Mutating a minibinder against Nocardioides barstar

The target is barstar from Nocardioides, a member of a family of small proteins known for inhibiting the ribonuclease barnase.

Target sequence: MSGLEALLDGLLAPGVHRLHPSYDVGGLRPVVEHAGWRWAHLDGWTRETKGEVLHGLGEVLGFPEHYGRNLDALADCLDDICDATVLVWEGWGAFAVTDEPTFAVVVEILRRRTGRKGAAAFSVLLTGAGLDLALPELD

The binder is a 92-residue miniprotein.

Starting design: GLEVDENGNLLFSPEDHEGLYKIIDLKDKEKDPEKRNKKILLEAVKAIHRLEKLGFRASAIYSPKKKTITFTIVVRKKDGSLEEFTLTVKLQ

This is the structural model for those sequences.
């Protein structure tokens, strides 16, 4: 059983993980959706700024039009997610290197949401170039 | 693109060589370690993005404590199996 299968089956707790490059992101959507999870894909390869990342997150997670595109608004909208969701953030290193302090806050907001008991399951998968964050890796 | 020799060993493409030359050049020219490391990792992001656009699966992880970048490249062989190549580049 792969690490992704274990996550989708509920055998691993939701969280923020690195995704081993043996996974082809282009083929993951059917796998995720067949397991009953909503698919969200953030193309981060050229997203280097807070604004670009917050805008992208709102788009791919389906946040409402009144989403203010700030860190507090991100946290509030994540709390409102009501269906099991996998967010794949491809190319996360662009933001992580360019604005490491803000990236750390964004990751912490995401991690806190993944740990909320009683809420719809929410998991984040990071893939591509980035920093050594001591995150667990799915392979 | 990504190539292997007659024994299955990984050979870098011209695009991979370009990314490595940029990383090597930055090591020699940028003296401020923080500035240098950011530039190097951004070039690694571009190199991995290029490999992915060519149909390869790859990652690069920068470890400032170890002063390394570790590249992982996954190749799908003709029989459908996956082969993984890892390269660690030490930085100053």

The site on the target includes a largely nonpolar patch formed by Trp45, Ala129 and the helical residues Gly93, Ala94 and Val97, with Glu90 nearby. Next to it lies the stretch from Gly128 to Asp132, and beyond that a loop from His20 to Asp24. The binder's first helix covers the patch, while its fourth strand pairs with the backbone of target Gly130 and Asp132 and reaches the loop.

All structures and effects on binding described here are computational predictions, not measurements. Each round mutates the reference, meaning the best design so far, and is compared with it.

Round 1. For the V45I variant, binding to the target probably persists unchanged. Binder Val45, in the helix, sits against target Trp45, Gly93, Ala94 and Ala129. Isoleucine, one carbon larger, keeps most of these neighbors and trades Ala94 for Val97. The patch appears to accept either branched side chain, and the starting design remains the reference.

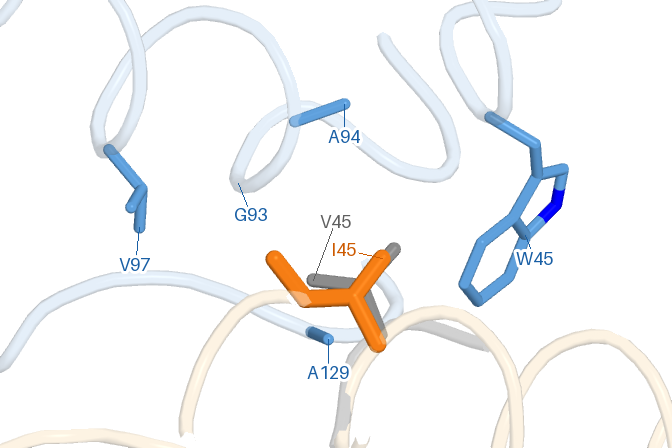
V45I beside target Trp45, Gly93, Ala94, Val97 and Ala129, with the old side chain gray, the new one orange and target residues blue. Only one of the repeated predictions is pictured each time, with dashes for its possible hydrogen bonds; the text goes by what most predictions agree on, which may be fewer bonds.

Round 2. E52Y likely makes the design a tighter binder than the reference. Binder Glu52, farther along the helix, touches target Trp45 but holds a negative charge close to target Glu90. Tyrosine keeps the Trp45 contact, lies against Glu90 and Gly128, and hydrogen-bonds to Thr127. Either the new contacts or relief from repulsion could explain the gain. E52Y is carried forward.

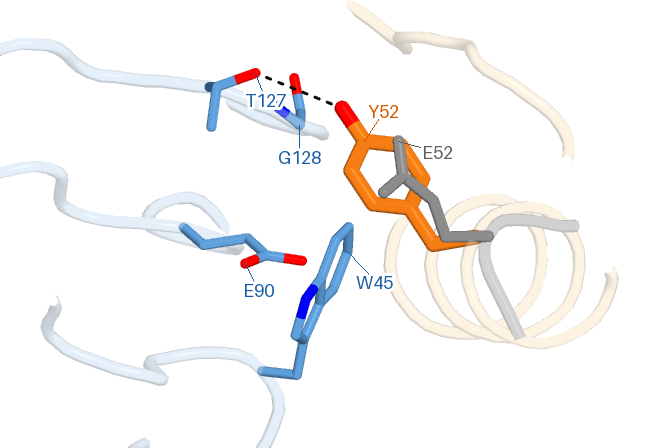
E52Y with target Trp45, Glu90, Thr127 and Gly128.

Round 3. It seems that L42A/I61K, when placed in the reference, is strongly unfavorable to predicted binding. Shortening binder Leu42 in the helix leaves it only grazing target Val97. On the strand, Ile61 rests on target Gly130 and Asp132, whereas lysine keeps only Asp132 and forms no salt bridge with it. Both mutations give up packing, so either could be responsible, and the pair is dropped.

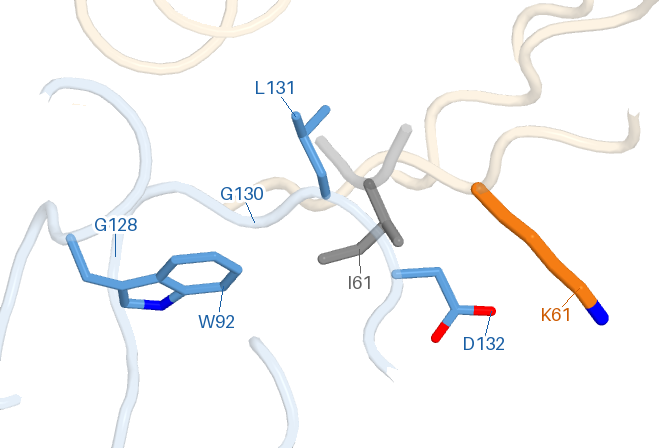
I61K with target Trp92, Gly128, Gly130, Leu131 and Asp132.

Round 4. For the R57K/Y62D variant, binding probably deteriorates sharply. Lysine preserves the salt bridge from binder position 57 to target Asp24. Binder Tyr62, however, covers target Leu131 and makes backbone hydrogen bonds to Gly130 and Asp132, while aspartate loses those bonds and scarcely reaches Leu131. Disrupted strand pairing is a plausible cause, though it is not isolated. The reference stands.

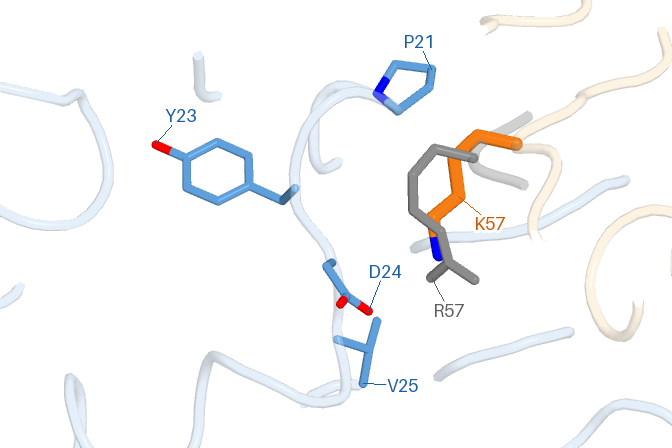
R57K with target Pro21, Tyr23, Asp24 and Val25.

Round 5. Y52Q likely leaves the binder neither tighter nor looser. Glutamine keeps the contact with target Trp45 but gives up those that tyrosine makes with Glu90, Thr127 and Gly128. Since glutamine resembles an uncharged glutamate, the gain in round 2 may owe more to removing the charge than to adding a ring. Tyr52 stays.

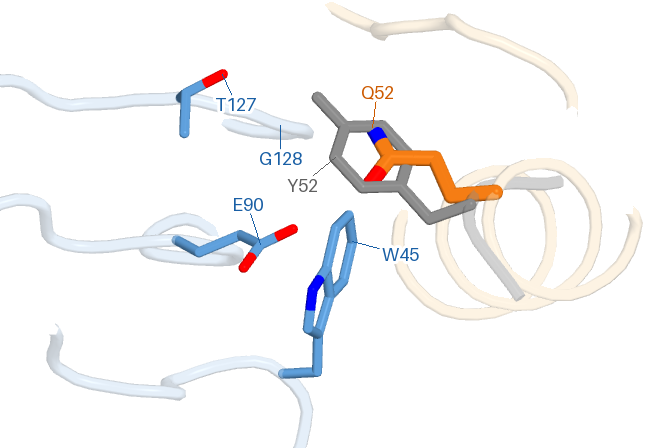
Y52Q with target Trp45, Glu90, Thr127 and Gly128.

Round 6. R57K/A60G appears to be unfavorable to predicted binding. Binder Lys57 again holds the salt bridge to target Asp24. Gly60 retains the backbone hydrogen bond to target Gly130 but lacks the methyl group that Ala60 sets against Ala129. Glycine also makes a strand more flexible, which may add to the cost, although lysine could share the blame. Neither mutation is kept.

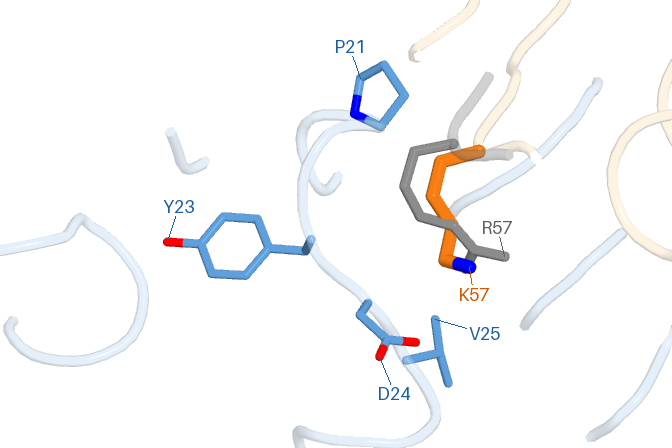
R57K beside target Pro21, Tyr23, Asp24 and Val25.

Round 7. For the I48V/R57F variant, binding probably weakens. In the binder's helix, Val48 reaches target Trp45 and Ala129 just as isoleucine does. Phe57 still lies against target Asp24, but an uncharged ring cannot form arginine's salt bridge. That is the more visible loss and may explain the result. The reference is unchanged.

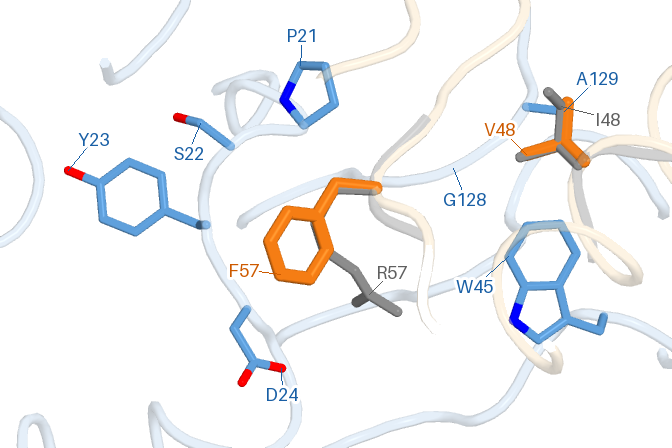
I48V/R57F with the target's Pro21 to Asp24 loop, Trp45, Gly128 and Ala129.

Round 8. L41F/V45I likely makes a much tighter binder. In the reference, binder Leu41 touches only target Val97, but the phenylalanine ring spreads across Gly93, Val97, Ala129 and Gly130. Such small residues leave room for a flat ring to approach the backbone. Ile45 keeps valine's neighbors, binder Tyr62 gains contact with Val97, and binder Ser63 hydrogen-bonds to Asp132. Because V45I alone made little difference in round 1, Phe41 is probably the main contributor, perhaps helped by Ile45. Both are carried forward.

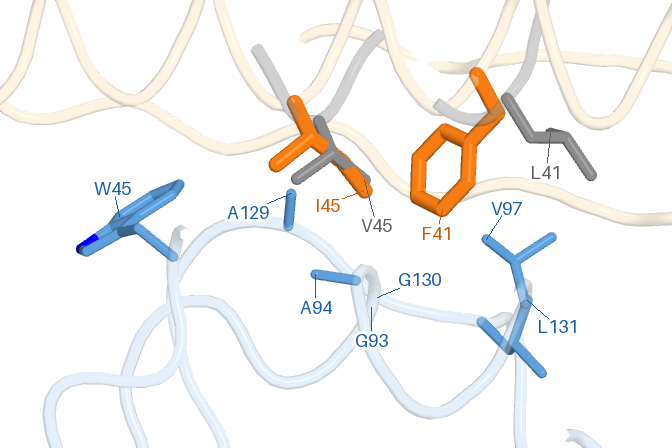
L41F/V45I with target Trp45, Gly93, Ala94, Val97, Ala129, Gly130 and Leu131.

Round 9. It seems that I48V is inconsequential for predicted binding. Binder Ile48 now touches only target Trp45, and the shorter valine does the same. This points toward R57F as the costly mutation in round 7, although the reference has since changed. Ile48 is retained.

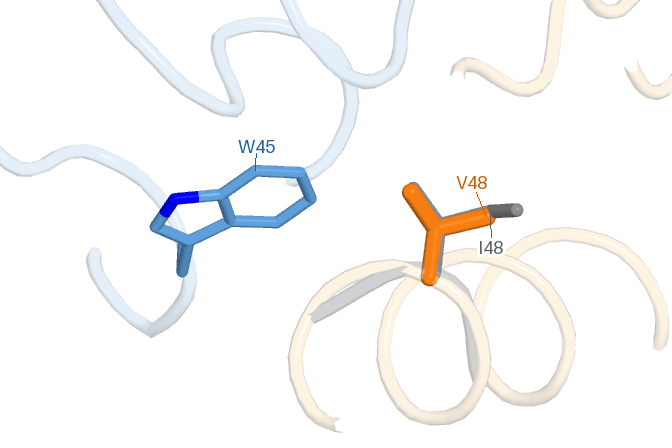
I48V with target Trp45.

Round 10. For the F41H/Y52L variant, binding probably deteriorates. Binder His41, smaller and more polar than phenylalanine, keeps target Val97 but loses Gly93, Ala129 and Gly130. Leu52 keeps Trp45 and loses Glu90. Position 52 has already tolerated losing its ring, so poorer coverage by residue 41 is the likelier cause. The pair is discarded.

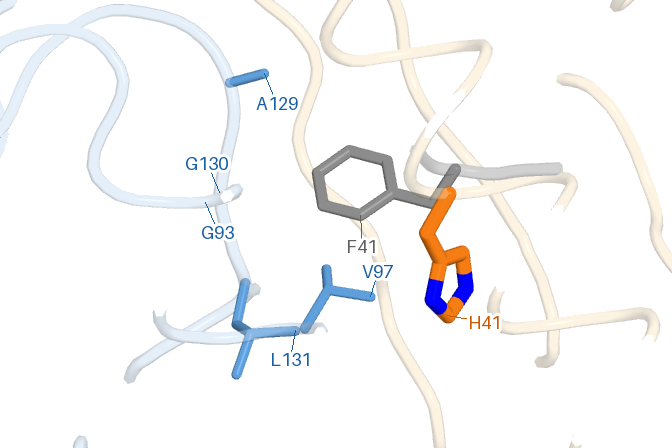
F41H with target Gly93, Val97, Ala129, Gly130 and Leu131.

Round 11. R57L/S59R likely yields a binder about as tight as the reference. Here binder Arg57 hydrogen-bonds to the backbone of target Ser22, with no salt bridge to Asp24. Leucine loses that hydrogen bond but rests against both residues. Binder Arg59 keeps serine's contact with target Pro21 and gains a salt bridge to Glu137, while approaching the like-charged Arg18. These gains and losses may cancel, and the reference stays.

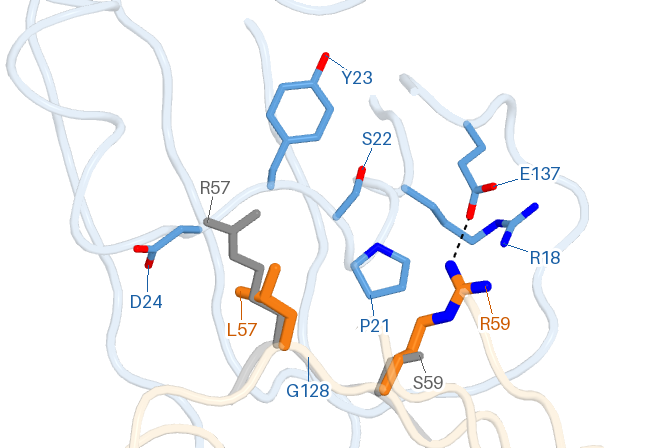
R57L/S59R with target Arg18, Pro21, Ser22, Asp24, Gly128 and Glu137.

Round 12. Placed in the reference, H49W/I61H seems unfavorable to predicted binding. In the binder's helix, Trp49 adds target Thr46 to histidine's contact with Trp45. On the strand, His61 adds Leu131 to isoleucine's contacts with Gly130 and Asp132. Elsewhere, however, binder Phe41 loses Gly93, Ile45 loses Ala94, and Ser63 loses its hydrogen bond to Asp132. The larger side chains may unsettle the central fit, and neither is adopted.

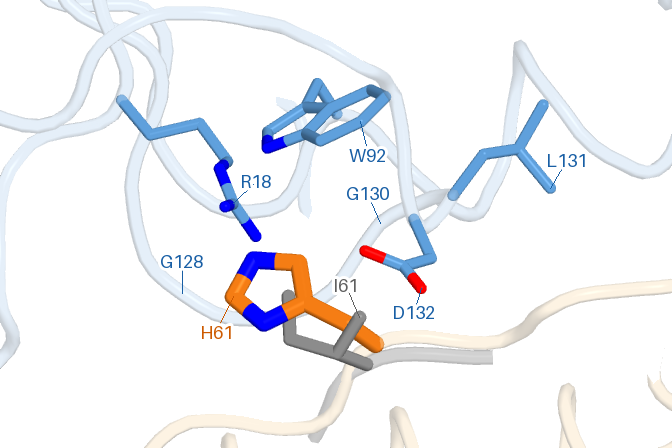
I61H with target Arg18, Trp92, Gly128, Gly130, Leu131 and Asp132.

Round 13. For the S59V/E84S variant, binding probably weakens. Binder Val59 keeps target Pro21 and adds Gly128, but Ser84, on the sixth strand, loses the hydrogen bond that glutamate makes to target His20. Binder Arg57 also shifts from Ser22 to Asp24. Lost polar contacts with this loop may matter, though the two mutations cannot be separated. The reference holds.

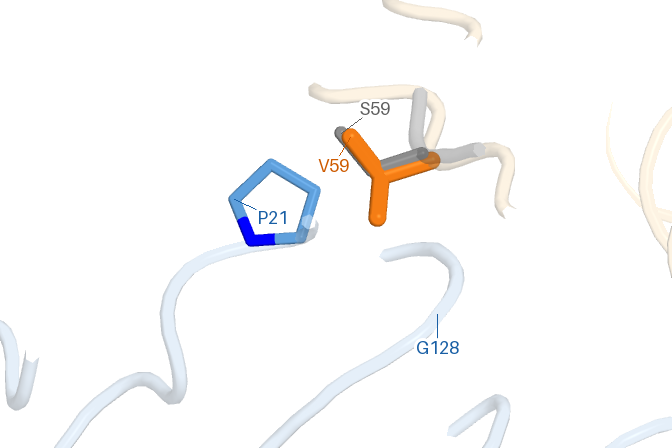
S59V with target Pro21 and Gly128.

Round 14. A60F/P64Y likely makes a far looser binder. Binder Phe60 presses against target Ala129 and Gly130 and loses alanine's backbone hydrogen bond to Gly130. Meanwhile, Phe41 loses Gly93, Ala129 and Gly130, suggesting that the two rings compete for space. In the loop after the strand, Pro64 only brushes target Asp132, and tyrosine finds no lasting contact, though it could alter the loop's shape. Both are left behind.

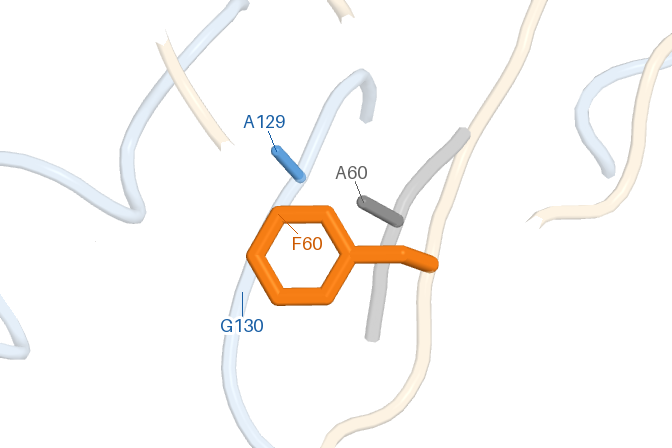
A60F with target Ala129 and Gly130.

Round 15. It seems that H49R/Y52V is favorable to predicted binding. Binder Arg49 lies against target Trp45 as histidine does, while Val52 largely withdraws from Trp45 and Glu90. Binder Ser59 gains Gly128, but Val74 loses Pro21 and Glu84 loses its hydrogen bond to His20. These contacts do not readily explain the gain. Arginine may suit the acidic surroundings, but neither mutation is tested alone. Both are carried forward.

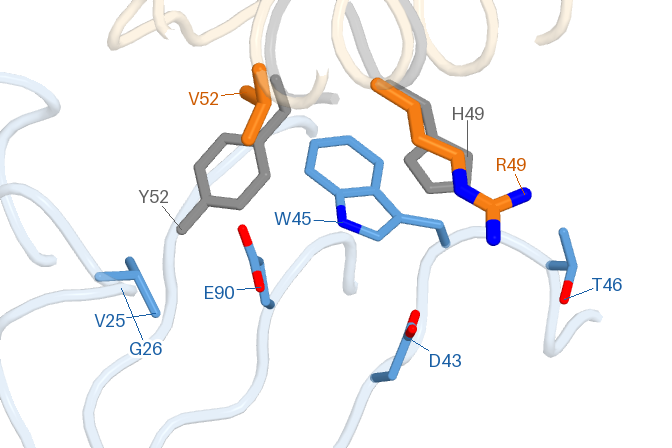
H49R/Y52V with target Val25, Gly26, Asp43, Trp45, Thr46 and Glu90.

Round 16. For the F41L/Y62F variant, binding probably deteriorates greatly. Binder Leu41 again reaches only target Val97, uncovering Gly93, Ala129 and Gly130. Phe62 preserves the strand pairing and the Leu131 contact but loses Val97. The result fits a central role for Phe41, although removing tyrosine's hydroxyl may contribute. The reference is kept.

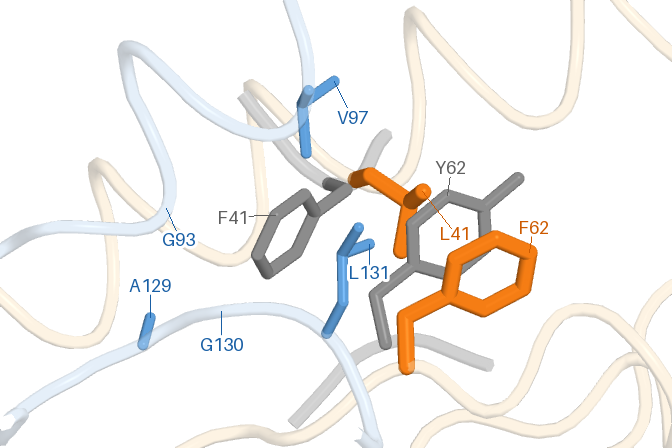
F41L/Y62F with target Gly93, Val97, Ala129, Gly130 and Leu131.

The best design overall comes from round 15 and differs from the start by L41F/V45I/H49R/E52V. Its modelled interface is confident, and it is predicted to bind far better than the starting design.

Final design: GLEVDENGNLLFSPEDHEGLYKIIDLKDKEKDPEKRNKKIFLEAIKAIRRLVKLGFRASAIYSPKKKTITFTIVVRKKDGSLEEFTLTVKLQ

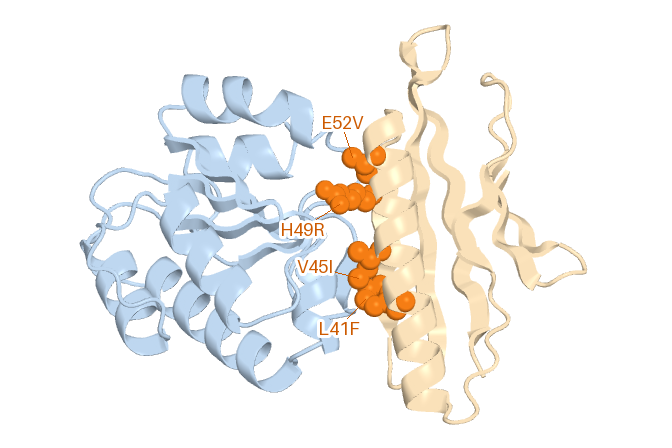
The final complex, with the target pale blue, the binder pale orange and side chains that differ from the start shown as orange spheres.

Against this target, the predictions favor a nonpolar helix face beside a paired strand. The clearest preference is for phenylalanine at binder position 41, covering target Gly93, Val97, Ala129 and Gly130. Around it, the favored design has leucine at 42 against Val97 and branched nonpolar residues at 45 and 48 against target Trp45. Near Trp45 and Glu90, an uncharged residue at 52 is preferred to glutamate, and the best combination tried pairs Val52 with Arg49.

On the binder's strand, the predictions favor keeping Ala60, Ile61 and Tyr62, with the backbone hydrogen bonds to target Gly130 and Asp132 intact. Arg57 and Ser59 suit the target's Pro21 to Asp24 loop, though this edge also accepts leucine and arginine together. Changes to avoid, on evidence mostly from paired mutations, are smaller side chains at 41 or 42, an acid at 52 or 62, glycine or a bulky ring at 60, and lysine or histidine at 61.